How does an antibody grip a surface where exposed hydrophobic side chains lie among charged ones? This largely helical site on a bacterial phosphoenolpyruvate--glycerone phosphotransferase poses that problem: a binder has to cover the greasy patches without stranding charges away from water. Every structure and binding outcome here is a computer prediction, with designs judged by a model's score for the interface.

Target sequence: MIGFVVVSHSKELAEAAIHLANEMKKYNFPLINGSGTDGDFLGSNPLIIKEAILKAKTDKGVLIFVDIGSSVLNTQVAIDFLKDEGVDVENIKIADAPLVEGLIAGVAVNDEKADIESVLDELKELKTFSKLTY

Starting antibody Fv: VH: EVQLVQSGAEVKKPGASVKVSCKASGYTFTRYLMHWVRQAPGQGLEWIGGIFTDNGYTFYRRKFQGRVTMTADTSTSTVYMELSSLRSEDTAVYYCARSIEGYALVLGYWGQGTLVTVSS VL: DVQVTQSPSSLSASVGDRVTITCRSSQSLLLFNRFNPLSWYLHKPGKAPQLLIYEASILESGVPDRFSGSGSGTDFTLTISSLQPEDFATYYCQQYLSIPATFGQGTKVEIK

Backbone model:
């Protein structure tokens, strides 16, 4: 299974999202909060994100779920730090999906046969999904 | 009221080292990244690297790896950049620059610059 | 490394002119069909550089609204709607999608 990291400007939002996702998670894999502590000016500290990625990493890689734009950029900085330290970053990807909806969909499909690209493909549908049905 | 005040101009010979200081005021020093950027005569801006001022974690552009060292002194709110094994192409104005809120690589506040001249 | 290239290298203009400077990235900067990590700086000789714009189009606090940024993906534009005497300077774009942060070679705006 792929390891998951959640990055938010709010540590508490990330913890709540993880709690919700764990209620739907059917398989055992790392699901790590990579959010910073209160008072971080970046909202999402690249060094904390880097350590969370290392904790979550499996032989299938890591998928990172983010809340907003600066979290995306700070996660990219964390990946660049790992690359500079000699870590193979080929299978470390940021999910292009809304945080909560993407995380829930990701935990549902992350089984022993999943790979980064198959999960990313599944998540693409969320970018056009409307919550207003009927 | 954010101010970054750098040390004065330096003249060095090839092979020497230089250490430039950047004293910060007007904000909480440990809350923001500090970067160094240089401009050689007739050239554009070149990013050198940055430092997390709270814990000293550094990240450098690959071409400077092994020759540059950045440090931070929280007791004086000062960042230092030391460049070793100087060459004539290291002649430049060196700037310290602080990141803006929420963005590690967007440089919102700049020091006045320090001219480093490397001549034989 | 991501490279950014500016055009023109220099231009001559008069006070009141509309000035347009372009920046092209070696690869798309667009994230999540929304975010473009590109900033613009103004630099005068003997002065510190000044941040003008980040995220391609967000004006930094205190920067006059005659400055605007636009573009997405690989092609970005800085526009000065009515050039003022204090705007004669060299302008740099900078990408921050990935480390190393890289700057364009600069565009010098000179008085005609």
């Amino acid at each position: 299974m792929i390891g998951f990291v959640v990055v938010s400007h709010s540590k508490e939002l990330a913890e709540a999202a993880i709690h919700l996702a764990n209620e739907m998670k059917k398989y055992n894999f790392p699901l790590i909060n990579g959010s910073g502590t209160d008072g971080d000016f970046l909202g999402s500290n690249p060094l904390i994100i880097k350590e969370a990625i290392l904790k979550a990493k499996t032989d299938k890689g890591v998928l990172i779920f983010v809340d907003i734009g600066s979290s995306v950029l700070n996660t990219q900085v964390a990946i660049d730090f790992l690359k500079d330290e000699g870590v193979d970053v080929e299978n470390i990807k940021i999910a292009d999906a809304p945080l909560v909806e993407g995380l829930i969909a990701g935990v549902a499909v992350n089984d022993e046969k999943a790979d980064i690209e198959s999960v990313l493909d599944e998540l693409k549908e969320l970018k056009t999904f409307s919550k207003l049905t009927y | 009221e954010v101010q970054l005040v750098q040390s004065g101009a330096e003249v060095k010979k090839p092979g020497a080292s230089v250490k430039v200081s950047c004293k910060a005021s007007g904000y909480t020093f440990t809350r923001y990244l500090m970067h160094w950027v240089r401009q050689a005569p007739g050239q554009g801006l070149e990013w050198i690297g940055g430092i997390f001022t709270d814990n000293g974690y550094t990240f450098y552009r690959r071409k400077f790896q092994g020759r540059v060292t950045m440090t931070a002194d929280t007791s004086t709110s000062t960042v230092y950049m030391e460049l070793s094994s100087l060459r004539s192409e290291d002649t430049a104005v060196y700037y310290c620059a602080r990141s803006i809120e929420g963005y590690a690589l967007v440089l919102g506040y700049w020091g006045q610059g320090t001219l480093v001249t490397v001549s034989s | 490394d991501v490279q950014v290239t500016q055009s023109p290298s220099s231009l001559s203009a008069s006070v009141g002119d509309r000035v347009t400077i372009t920046c092209r990235s070696s690869q798309s900067l667009l994230l999540f069909n929304r975010f473009n990590p590109l900033s613009w700086y103004l630099h005068k000789p003997g002065k510190a550089p000044q941040l003008l714009i980040y995220e391609a189009s967000i004006l930094e606090s205190g920067v006059p609204d005659r400055f605007s940024g636009s573009g997405s993906g690989t092609d970005f534009t800085l526009t000065i709607s009515s050039l003022q005497p204090e705007d004669f300077a060299t302008y740099y774009c900078q990408q921050y999608l990935s480390i190393p942060a890289t700057f364009g070679q600069g565009t010098k705006v000179e008085i005609k």

HC and LC mark the antibody's heavy and light chains, each numbered sequentially rather than by an antibody scheme. Each step modifies the current lead, initially the starting design, and is compared with it.

## Step 1: A glycine in CDR-H3

HC G102 forms a backbone-to-backbone hydrogen bond with target F41. What happens when HC G102Q adds a side chain?

Result: The variant is far inferior by the score and has no reliable pose. Glutamine may be too large here, or the loop may need glycine's flexibility.

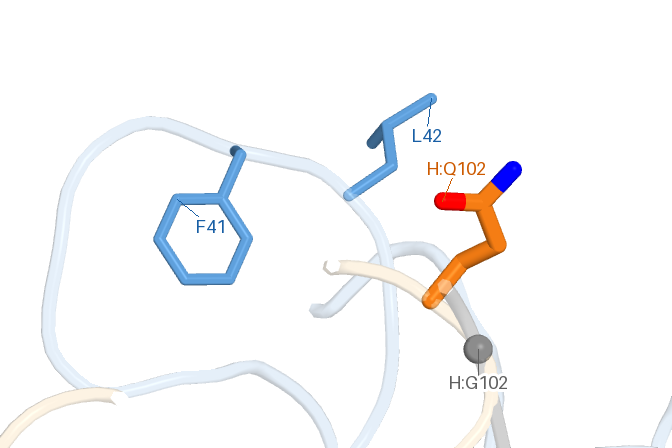
HC G102Q beside target F41 and L42, with the old side chain gray, the new one orange and target residues blue. These views use one predicted model apiece and draw its polar contacts as dashes; the text follows the consensus of the predictions, so the two can differ.

## Step 2: Leucine to tyrosine

LC L31, in CDR-L1, rests against target V72. How does LC L31Y fare?

Result: By the score it is much inferior, and its placement is uncertain. A compact aliphatic side chain probably suits this patch better than a long ring with a polar tip.

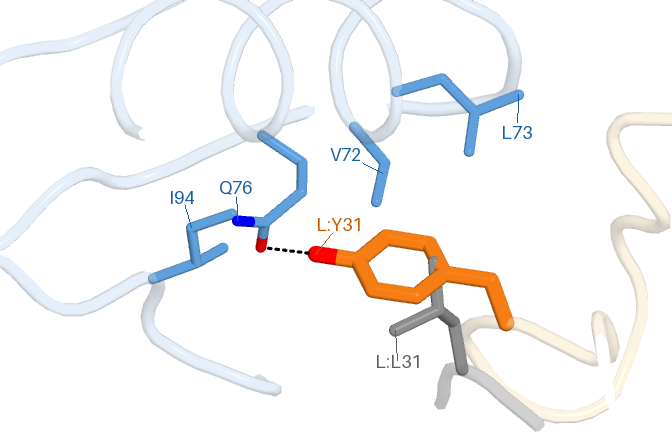
LC L31Y near target V72, L73, Q76 and I94.

## Step 3: Three loops together

HC Y57 lies against target L47, K50 and F81 and hydrogen-bonds to E85. HC S99 has no steady contact, while LC I99 touches target D80 and F81, its backbone bonding to D80. What follows from HC Y57I, HC S99I and LC I99Y?

Result: The combination scores as far inferior, with no dependable pose. Losing the HC tyrosine's ring and hydroxyl could matter, but the changes cannot be separated.

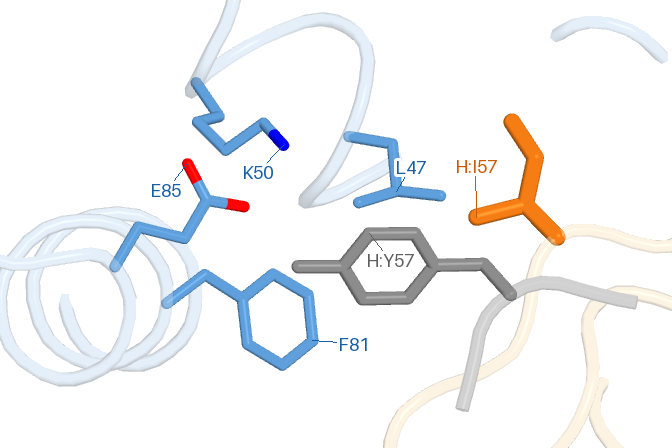
HC Y57I with target L47, K50, F81 and E85.

## Step 4: CDR-H1 and CDR-L1

HC Y32 and HC L33 both contact target F41, and LC F35 covers target G69. How do HC Y32E, HC L33M and LC F35Y compare?

Result: This design is inferior by the score, and its contacts are unclear. One possible cost is placing a charge beside the target's phenyl ring.

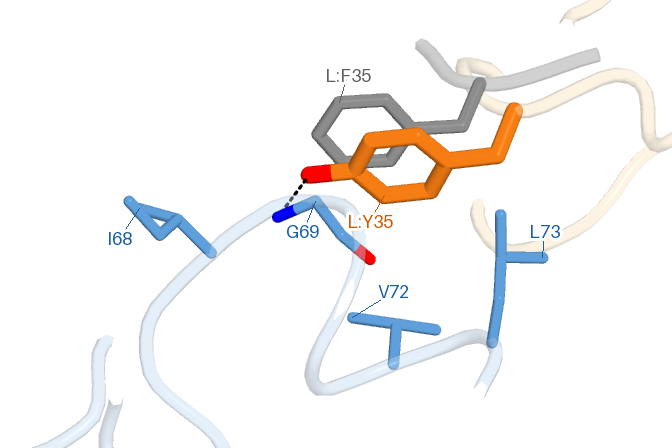
LC F35Y near target I68, G69, V72 and L73.

## Step 5: Leucine to asparagine

What if HC L33, against target F41, becomes polar at a similar size through HC L33N?

Result: The score rates it far inferior, and the model cannot place it with confidence. An amide is probably a poor substitute for leucine's hydrophobic packing.

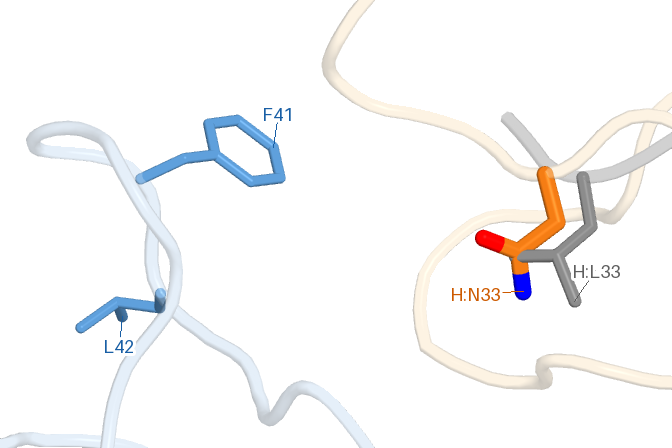
HC L33N beside target F41 and L42.

## Step 6: Two different rings

HC Y57 bonds to target E85, and HC G102 to the backbone of target F41. What do HC Y57H and HC G102W do together?

Result: The pair is greatly inferior by the score, leaving no trustworthy pose. Crowding at HC position 102 would agree with step 1, though histidine may contribute.

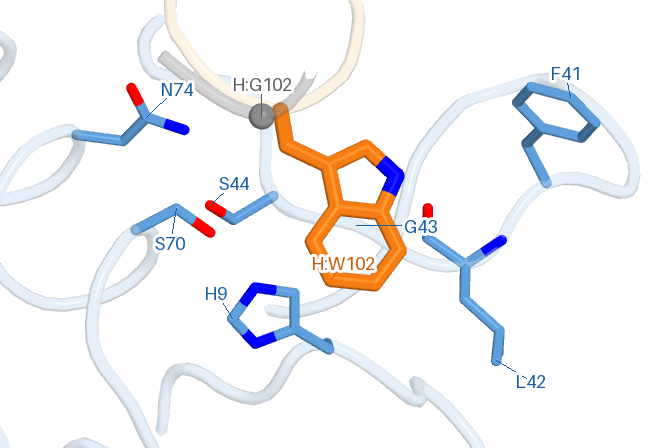
HC G102W among target residues including F41, L42, S70 and N74.

## Step 7: Aliphatic shapes

HC L105 touches target V77, and LC I99 meets target D80 and F81. How does the interface respond to HC L105I with LC I99V?

Result: It comes out far inferior by the score, with its geometry unsettled. Both residues remain hydrophobic, so branching or size is the likelier cause.

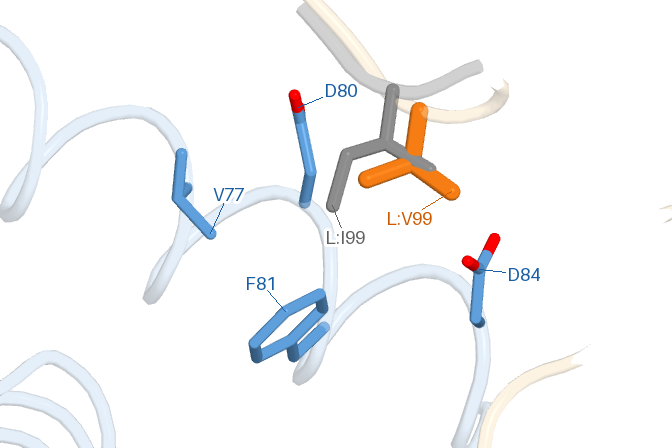
LC I99V near target V77, D80, F81 and D84.

## Step 8: Moving a charge

HC E101 contacts target F41, HC A104 grazes target L42 and N74, and LC F35 sits on target G69. What comes of HC E101L, HC A104E and LC F35Y?

Result: A far inferior score accompanies an uncertain pose. The new glutamate may lack room and water. LC F35Y also appears in step 4, but never alone.

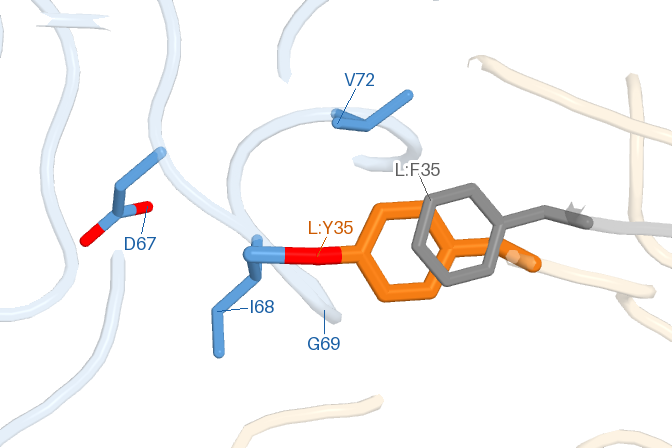
LC F35Y with target D67, I68, G69 and V72.

## Step 9: Redistributing aromatics

HC Y57 spans target L47, K50, F81 and E85. In CDR-L3, LC S98 brushes target D80, which LC I99 also contacts. How do HC Y57L, LC S98Y and LC I99W perform?

Result: They are far inferior by the score, and no clear binding mode emerges. A lost hydrogen bond or an overcrowded CDR-L3 could be responsible.

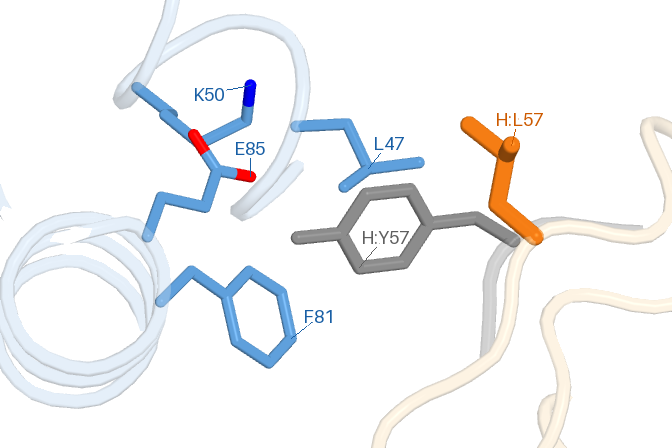
HC Y57L, laid onto the earlier design's pose, with target L47, K50, F81 and E85.

## Step 10: Amide to acid

LC N33 makes no lasting contact with the target. What does LC N33D bring?

Result: The variant is superior by the score and becomes the current lead. LC D33 forms a salt bridge with target K127, which plausibly outweighs repulsion from nearby target D96. Elsewhere, HC G102 loses its bond to target F41, and LC I99 stops packing against target D80.

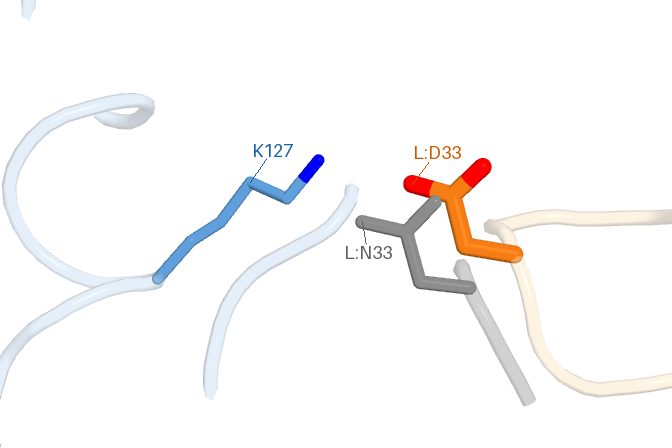
LC N33D with target K127.

## Step 11: One carbon fewer

LC I99 now touches target F81 and keeps its backbone bond to target D80. What does LC I99V do alone?

Result: The score is essentially level, so the current lead stays. Valine keeps the bond and trades packing on target F81 for D80, apparently an even exchange. This casts suspicion on HC L105I in step 7, although the background differs.

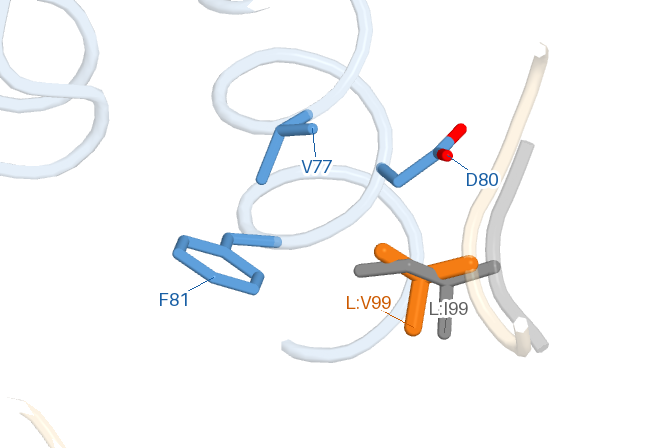
LC I99V beside target V77, D80 and F81.

## Step 12: Valine with a partner

HC V106 has no steady target contact, while LC I99 still meets target D80 and F81. What if HC V106L accompanies LC I99V?

Result: By the score the pair is superior, and both changes enter the current lead. LC V99 behaves as in step 11, LC F32 gains contact with target V66, and HC D54 approaches the like-charged target D38. Since valine alone is neutral, HC V106L seems to matter, by itself or jointly. It still has no steady contact, so its effect may be indirect, through loop shape.

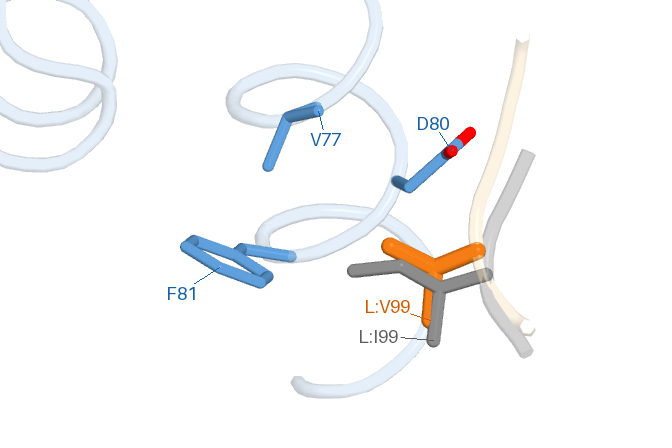
LC I99V with target V77, D80 and F81.

## Step 13: Two rings and a charge

HC F52 nestles against target P46, L47 and F81. HC Y32 now lacks a steady contact, and LC V99 touches and bonds to target D80. Where do HC Y32V, HC F52M and LC V99K leave the design?

Result: It is far inferior by the score, without a credible pose, and the current lead stands. Methionine may cover the hydrophobic patch less well than a ring, though the other changes could equally be responsible.

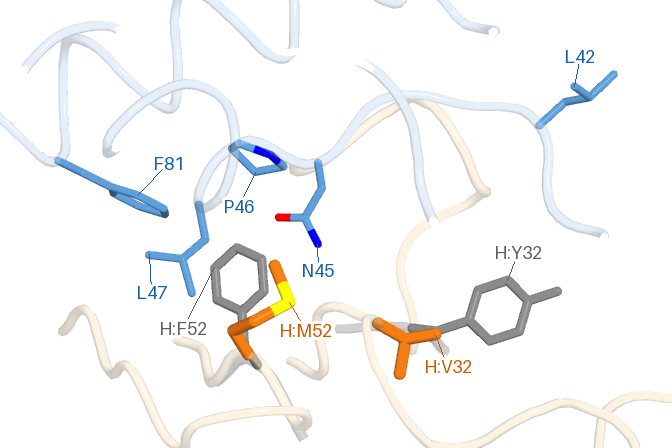
HC F52M and HC Y32V near target L42, N45, P46, L47 and F81.

## Step 14: Across the light chain

LC F32 contacts target V66, V72, I94, A95 and D96. LC F35 covers target G69 and L73, and LC S98 only skims target Q76 and D80. What is the effect of LC F32I, LC F35I and LC S98R?

Result: The trio proves superior by the score and joins the current lead. LC R98 lies along target Q76 and D80, forming a salt bridge with D80 despite nearby target K83. LC I32 retains only target V72 and D96, while LC I35 keeps its predecessor's partners. The bridge from LC D33 to target K127 disappears, as does a backbone bond from HC A104 to target N74. Arginine may compensate, but its contribution is not isolated.

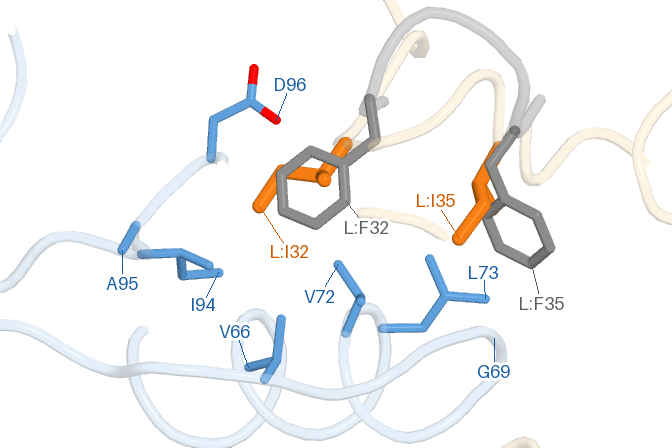
LC F32I and LC F35I with target V66, G69, V72, L73, I94, A95 and D96.

## What the predictions favor

The best design comes from step 14 and carries HC V106L with LC F32I, N33D, F35I, S98R and I99V. It is far superior to the start by the score, and its predicted interface is moderately confident.

Final sequence: VH: EVQLVQSGAEVKKPGASVKVSCKASGYTFTRYLMHWVRQAPGQGLEWIGGIFTDNGYTFYRRKFQGRVTMTADTSTSTVYMELSSLRSEDTAVYYCARSIEGYALLLGYWGQGTLVTVSS VL: DVQVTQSPSSLSASVGDRVTITCRSSQSLLLIDRINPLSWYLHKPGKAPQLLIYEASILESGVPDRFSGSGSGTDFTLTISSLQPEDFATYYCQQYLRVPATFGQGTKVEIK

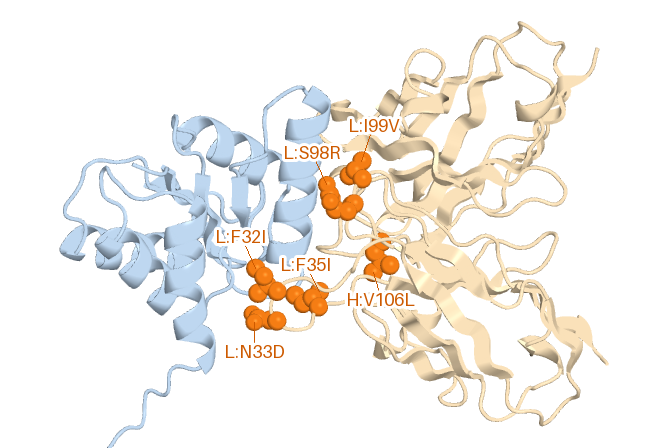
The whole final complex, with the target pale blue, the binder pale orange and side chains that differ from the start as orange spheres.

The predictions favor aromatic HC F52, Y57 and F59 around target F81, with the tyrosine also bonding to target E85. Target V72 and L73 take largely hydrophobic cover from LC L31, I32, I35, P37 and Y96 and HC Y103, while HC A104 and L105 meet target V77 and HC R31 rests on target F41. At target D80, the favored design pairs a positive LC R98 with a backbone bond from a modest aliphatic residue at LC position 99. Aspartate is preferred to asparagine at LC position 33, although its salt bridge does not persist.

Single changes argue against glutamine in place of HC G102, an amide at HC L33 and tyrosine at LC L31. More tentatively, because the evidence comes from combinations, the predictions discourage replacing HC F52, Y57 or L105, or putting a bulky or charged side chain at LC position 99.